# Tuning a minibinder against an Actinoplanes DUF3168 protein

The target is a DUF3168 domain-containing protein from Actinoplanes, and the starting design is an 82-residue minibinder.

Target sequence: MITEHAAPVLAALRGIANPALTVSDGPADPQNPPDLPYVVPYISIDVPDAVSFEEAYDKVTCTIAVHSVAGNSDAVRRVADRVLAALLGLRPVIPGRDCSRIRRVDGQPPDWDRSTGRLLVWQVDVFEYETLPG

Starting design: NKNSSWSIFTVRHKGKIITFYMPVPDPELMKKILEDAFADPKLTWEEVINKVEEAEKKLGFYARQAAIGVILALKQVEKRSQ

No binding measurements enter this story; every structure and effect is a prediction.

The binder's second strand pairs with the target's strand from Ile43 to Val47 through backbone hydrogen bonds. Its third helix lies across the target's sheet, from around Trp122 at one end to the acidic Asp46 and Glu128 at the other. Each mutant is made from the baseline, the best design so far, and compared with it.

## Mutant 1: Ile18 to Val

Ile18, on the binder's pairing strand, rests against the target's Asp46. Binding-wise, the Val18 variant is predicted to be improved, and it becomes the baseline.

Valine keeps that contact and the branched shape that suits strands. Elsewhere, binder Ala73 meets the target's Thr63, and binder Pro23 trades the target's Pro27 for Pro41. These shifts don't clearly explain the gain.

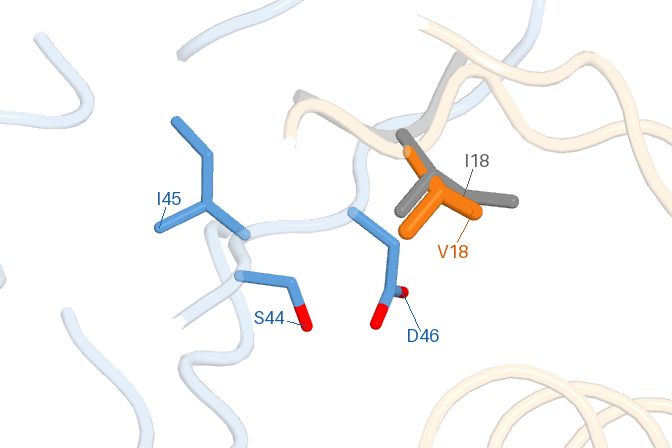
Ile18 to Val, with the old side chain gray, the new one orange, and target residues Ser44, Ile45 and Asp46 blue. In every panel, a dashed line is a polar contact in that particular model; a bond that most other predictions lack is treated as absent in the text.

## Mutant 2: Ser5 to Gly, Gln76 to Arg, Glu78 to Ala

The binder's Ser5, in a loop, hydrogen-bonds to the backbone of target Asp25. On the third helix, Gln76 touches target Val105 and hydrogen-bonds to Asp106, while Glu78 has no lasting partner. Here's the takeaway: predicted binding improves, and all three edits join the baseline.

Arg76 keeps Val105 and forms a salt bridge with the target's Glu128. Gly5 only grazes the target, and Ala78 stays clear. The salt bridge is a plausible contributor, but no edit is isolated.

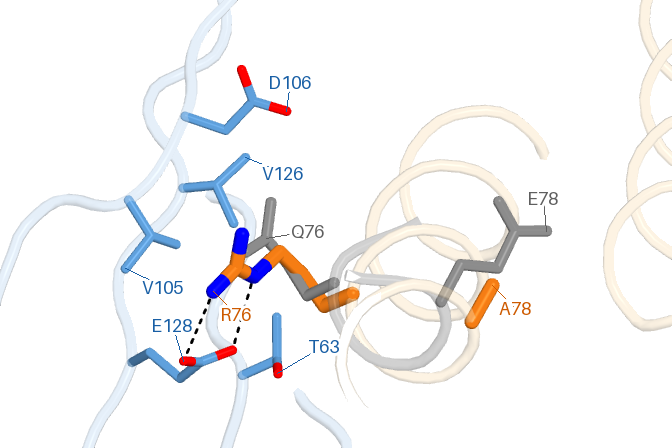
Gln76 to Arg and Glu78 to Ala, with target Val105, Asp106 and Glu128.

## Mutant 3: Arg80 to Thr

Near the binder's C-terminus, Arg80 forms salt bridges with the target's Asp46 and Glu128 and touches Thr61. Introducing Thr80 leaves predicted affinity about unchanged, so the baseline stays.

Threonine loses all these contacts. Perhaps salt bridges at a helix end gain little over contact with water, or binder Arg76 is partner enough for Glu128.

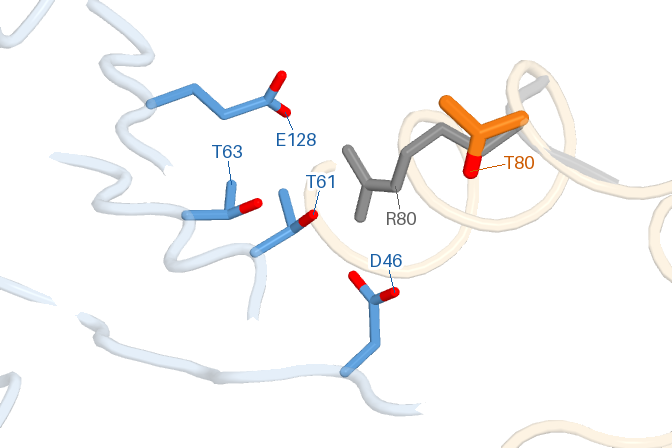
Arg80 to Thr, with target Asp46, Thr61 and Glu128.

## Mutant 4: Ala66 to Tyr

Ala66, on the binder's third helix, sits against the target's Tyr42. Tyr66 is predicted to make the design bind worse, and is dropped.

The ring reaches target Pro27 as well as Tyr42, but binder Pro23 loses the target's Val40 and binder Gln65 loses Tyr42. The extra bulk probably crowds its neighbours.

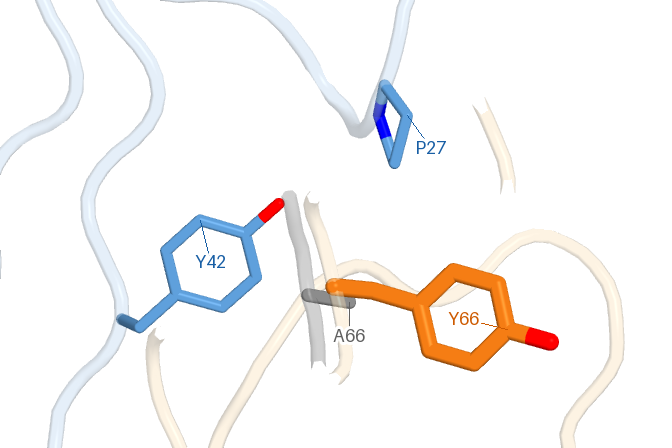
Ala66 to Tyr, with target Pro27 and Tyr42.

## Mutant 5: Lys2 to Gln, Asn3 to Arg, Ala73 to Gly

In the binder's tail, Lys2 leans on the target's Arg14 and Asn3 hydrogen-bonds to it. Helical Ala73 grazes target Ser44 and Thr63. Under these edits, modelled binding is essentially unaffected, and the baseline holds.

Both Arg14 contacts vanish, suggesting they contribute little. Gly73 skims the same surface as alanine.

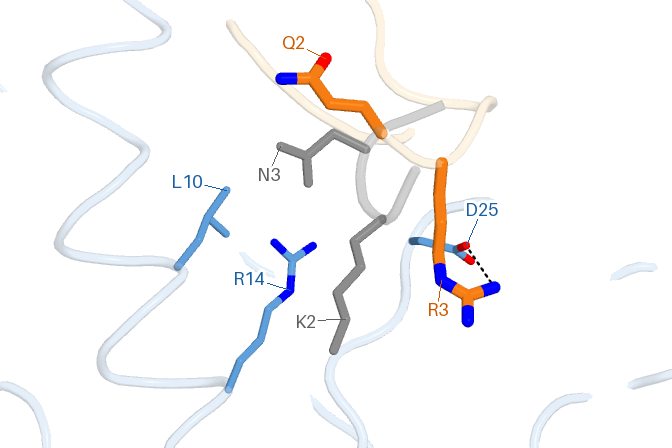
Asn3 to Arg and Lys2 to Gln, with target Leu10, Arg14 and Asp25.

## Mutant 6: Tyr21 to Glu, Phe61 to Ile, Tyr62 to Glu

The binder's strand residue Tyr21 covers target Ile2, Thr3 and Ala6. On the helix, Phe61 nestles among target Asp113, Thr116, Leu120 and Trp122, and Tyr62 meets Ala28, Pro30 and Thr116. The predicted call is worse, so none is kept.

Glu21 retains its backbone pairing and Ile2, Ile61 only Asp113 and Trp122, and Glu62 only Ala28. Binder Gln65 also loses its hydrogen bond to target His67. Losing broad aromatic surfaces likely hurts, though the blame can't be divided.

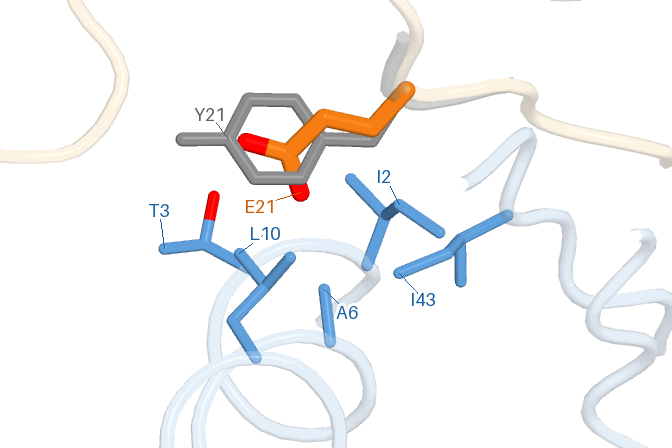
Tyr21 to Glu, with target Ile2, Thr3, Ala6 and Ile43.

## Mutant 7: Ile17 to Val

The binder's Ile17 pairs backbones with target Val47 and lies against Val47 and Asp49. Binding-wise, the Val17 variant is predicted to be about unchanged, and isn't adopted.

Packing against Val47 goes, but the backbone bond survives and may be what matters.

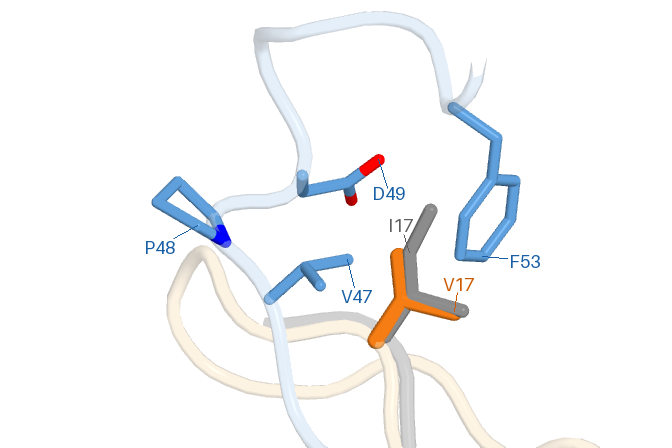
Ile17 to Val, with target Val47, Pro48 and Asp49.

## Mutant 8: Ala73 to Ile

Binder Ala73 only brushes Ser44 and Thr63 on the target's sheet. Here's the takeaway for Ile73: computed binding holds steady, and alanine stays.

Isoleucine sits against both residues and the target's Tyr42. There is evidently room, but filling it brings no clear reward.

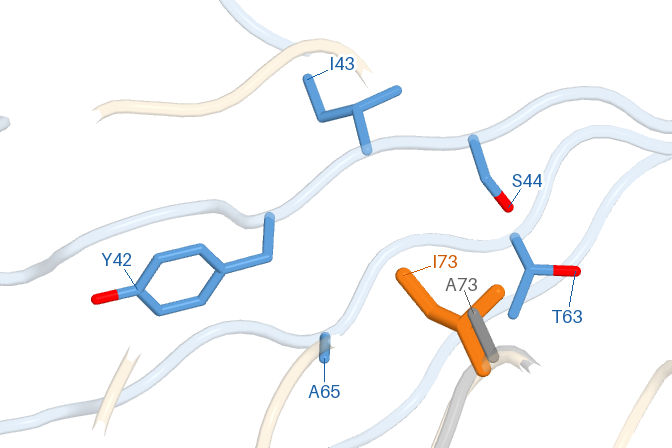
Ala73 to Ile, with target Tyr42, Ser44 and Thr63.

## Mutant 9: Lys2 to Arg, Gly15 to Tyr, Phe20 to Val

Binder Lys2 touches target Arg14, the loop residue Gly15 makes a backbone hydrogen bond with target Asp49, and Phe20 on the strand rests on target Ser44. Introducing these edits leaves expected affinity much the same, and the baseline stands.

Arg2 stays beside Arg14 despite their like charges, and Val20 makes only faint contact. Tyr15 keeps the backbone bond, which apparently doesn't require glycine.

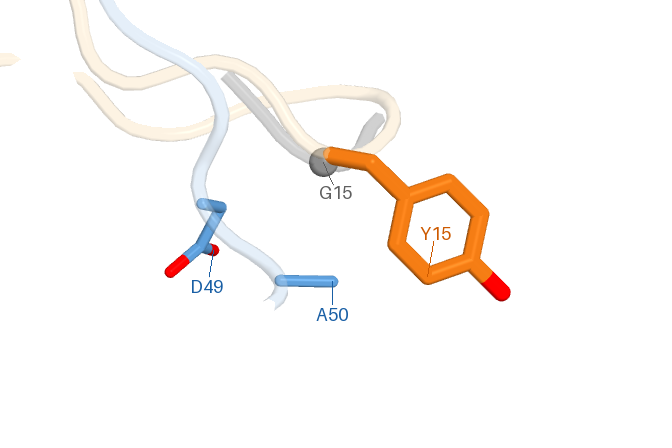
Gly15 to Tyr, with target Asp49 and Ala50.

## Mutant 10: Asn3 to Lys

The binder's Asn3 hydrogen-bonds to target Arg14. With Lys3, the design is predicted to bind no differently, so asparagine remains.

Lysine finds no steady partner, which again suggests this tail contact is dispensable.

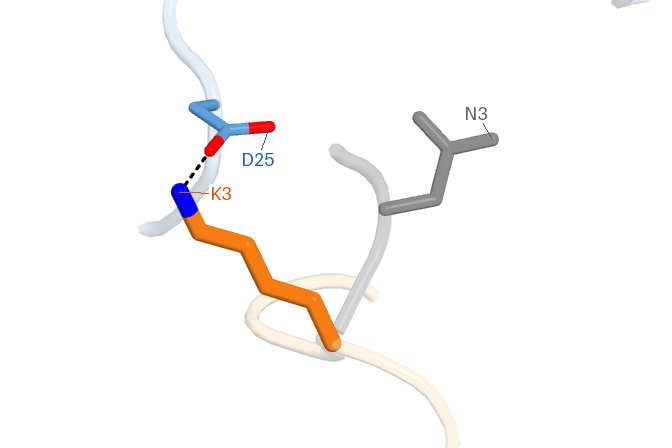
Asn3 to Lys near target Asp25, with the old binder laid onto the new pose.

## Mutant 11: Pro25 to Asn

Pro25, in the loop after the binder's pairing strand, touches target Pro27. Under this edit, predicted binding is largely unaffected, and the baseline is retained.

Asn25 keeps Pro27 and adds a hydrogen bond to the backbone of target Ala28. That bond may simply replace one with water.

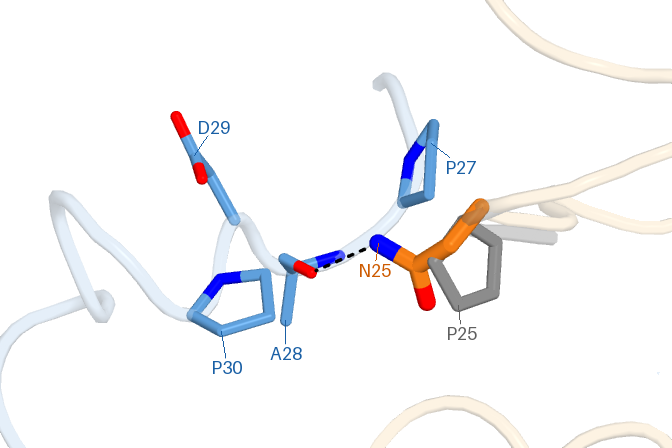
Pro25 to Asn, with target Pro27, Ala28 and Pro30.

## Mutant 12: Gly5 to Ser, Phe61 to Val, Gln65 to Asp

Binder Gly5 skims the target's Asp25 loop, and Phe61 occupies the patch by target Leu120 and Trp122. A helical turn away, Gln65 lies against target Tyr42, His67 and Trp122, hydrogen-bonding to His67. The predicted call is far worse, and the edits are discarded.

Ser5 only grazes Asp25, Val61 loses steady contact entirely, and Asp65 keeps just Tyr42. The shorter helix side chains probably can't reach the Trp122 patch, though their effects aren't separated.

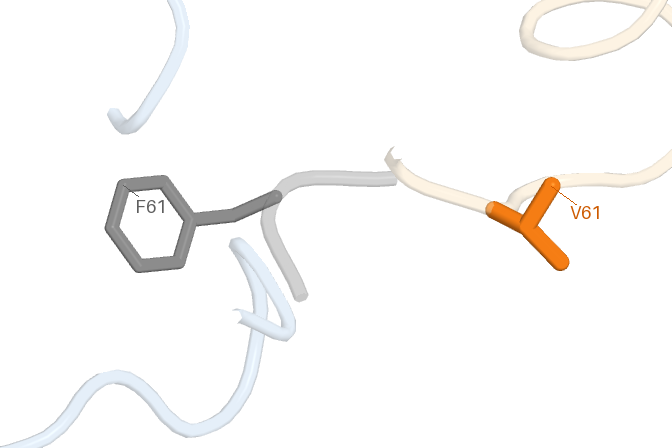
Phe61 to Val, with the old binder laid onto the new pose and no target residue close enough to draw.

## Mutant 13: Lys16 to Ala, Pro23 to Ala, Ala66 to Arg

Binder Lys16, on the strand, forms a salt bridge with target Asp46. The loop residue Pro23 tucks against target Gly26, Pro27, Val40 and Tyr42, and Ala66 also meets Tyr42. Binding-wise, this variant is predicted to be impaired, and is set aside.

The salt bridge goes, and Ala23 touches only target Asp25 and Gly26. Arg66 hydrogen-bonds to Gly26's backbone, but binder Gln65 loses Tyr42 and its bond to His67. This echoes the crowding suspected with Tyr66, although any of the edits could contribute.

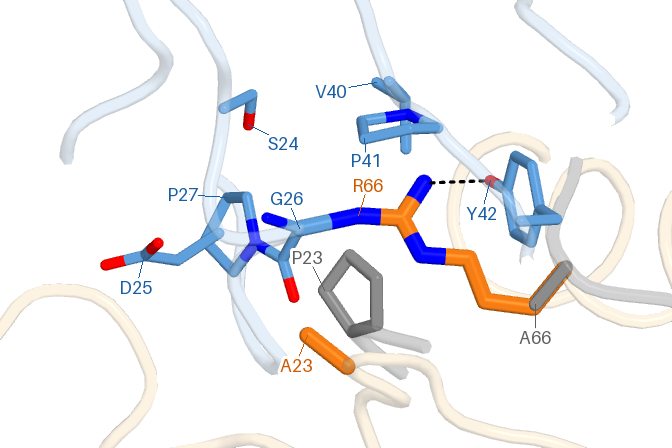
Pro23 to Ala and Ala66 to Arg, with target Gly26, Pro27, Val40 and Tyr42.

## Mutant 14: Asn3 to Lys, Pro25 to Trp, Ala73 to Leu

Binder Asn3 bonds to target Arg14, Pro25 touches target Pro27, and Ala73 hovers over target Ser44 and Thr63. Here's the takeaway: modelled binding holds steady, so the baseline carries on.

Lys3 lets go, Trp25 extends to target Pro30, and Leu73 spreads across the target's Tyr42 to Ser44 and Thr63 to Ala65. More contact again brings no clear gain.

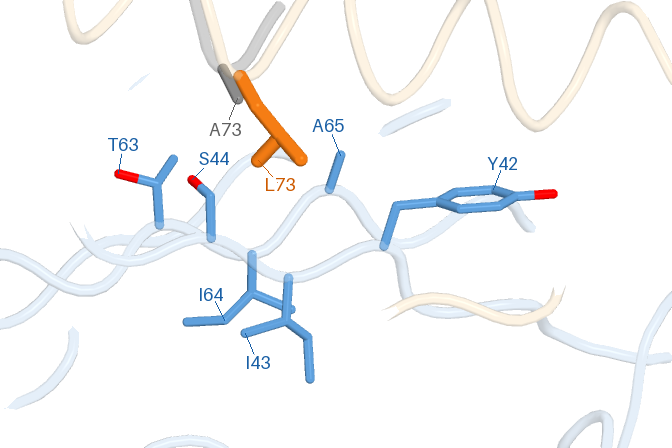
Ala73 to Leu, with target Tyr42, Ser44, Thr63 and Ala65.

## Mutant 15: Asn3 to Asp, Tyr62 to Ser, Gln65 to Thr

Binder Asn3 engages target Arg14, Tyr62 covers target Ala28, Pro30 and Thr116, and Gln65 spans target Tyr42, His67 and Trp122. Introducing these edits greatly decreases predicted affinity, and none is carried forward.

Asp3 makes only glancing contacts. Ser62 swaps the ring's packing for a hydrogen bond to Ala28's backbone. Thr65 still touches His67, but bonds to Tyr42 instead and loses Trp122. Since position 3 tolerates other edits, the helix changes are the likelier cause.

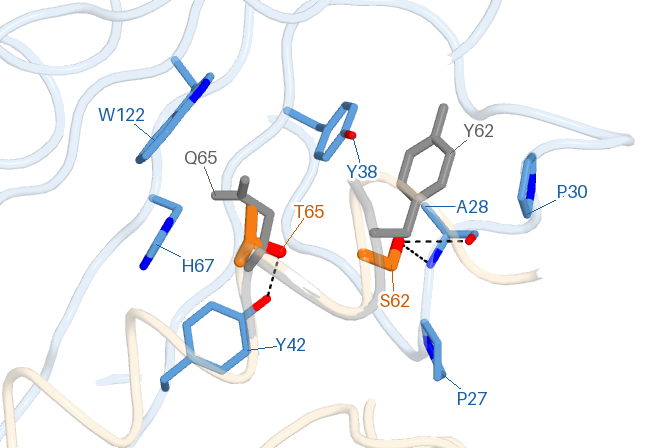
Tyr62 to Ser and Gln65 to Thr, with target Ala28, Pro30, Tyr42, His67 and Trp122.

## Mutant 16: Thr19 to Asp, Phe61 to Tyr, Leu72 to Pro

Binder Thr19 pairs backbones with target Ile45 and touches Ile2. Phe61 sits by target Leu120 and Trp122, and helical Leu72 rests on target Val124 and Val126. Together, these edits are expected to make the design bind worse, so the baseline stays.

Asp19 keeps its contacts, Tyr61 loses Trp122, and Pro72 trades Val124 for the target's Ala65. Binder Gln65 stops packing against Tyr42 and His67. Proline may distort the helix, but this mutant can't single it out.

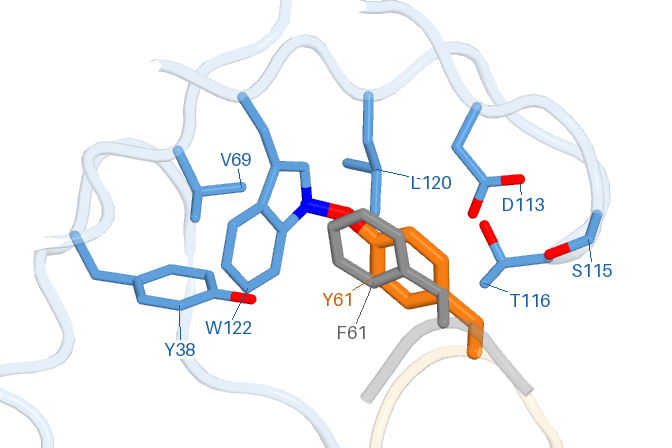
Phe61 to Tyr, with target Asp113, Thr116, Leu120 and Trp122.

## Mutant 17: Ile17 to Tyr

Binder Ile17 lies against target Val47 and Asp49, with a backbone bond to Val47. Under Tyr17, predicted binding is about the same, and isoleucine is kept.

Like valine, tyrosine preserves the backbone bond and Asp49 contact, so side-chain size seems secondary here.

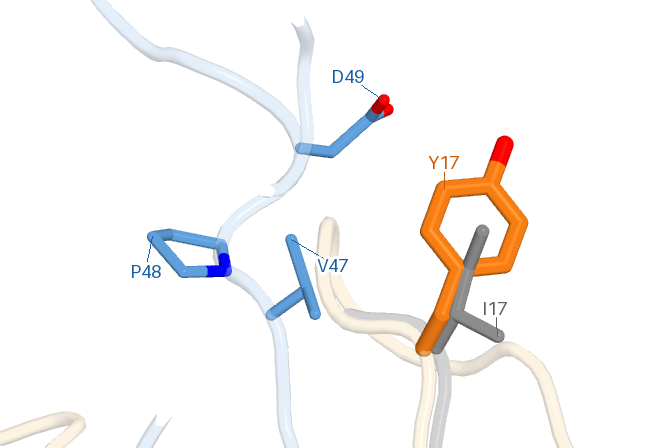
Ile17 to Tyr, with target Val47, Pro48 and Asp49.

## The final design and what the target wants

The best design is mutant 2, carrying Ser5 to Gly, Ile18 to Val, Gln76 to Arg and Glu78 to Ala. It is predicted to bind far better than the start, with a confidently modelled interface.

Final design: NKNSGWSIFTVRHKGKIVTFYMPVPDPELMKKILEDAFADPKLTWEEVINKVEEAEKKLGFYARQAAIGVILALKRVAKRSQ

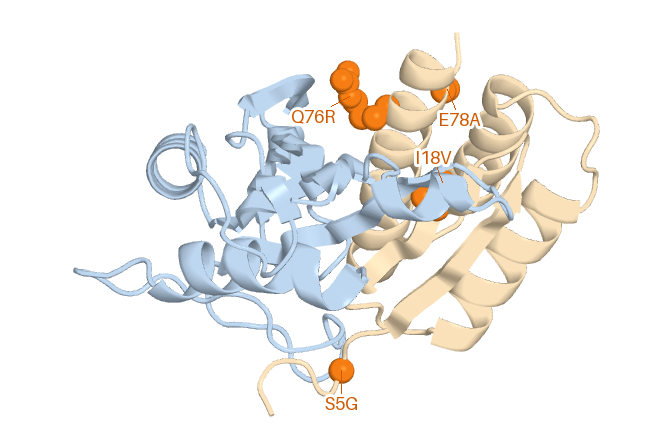
The final complex, with the target pale blue, the binder pale orange, and side chains that differ from the start as orange spheres.

The predictions favor a strand whose positions 17, 19 and 21 pair with the target's Val47, Ile45 and Ile43, with valine preferred to isoleucine at 18. Alongside it, they favor a helix presenting Phe61 to the target's Leu120 and Trp122, Tyr62 to its Ala28 and Pro30, and Gln65 to its His67. Every mutant predicted to bind worse disturbs a contact made at position 65.

They also support keeping Tyr21, Pro23 and Leu72 for packing and Arg76 opposite the target's Glu128. The evidence for these, as for positions 61, 62 and 65, comes from combined edits.

Binder positions 2, 3, 15, 17, 20, 25, 73 and 80 appear tolerant, and extra contacts at 25 and 73 earn no predicted benefit. The models argue against bulk at 66, shorter side chains at 61, 62 and 65, and, more tentatively, proline within the helix.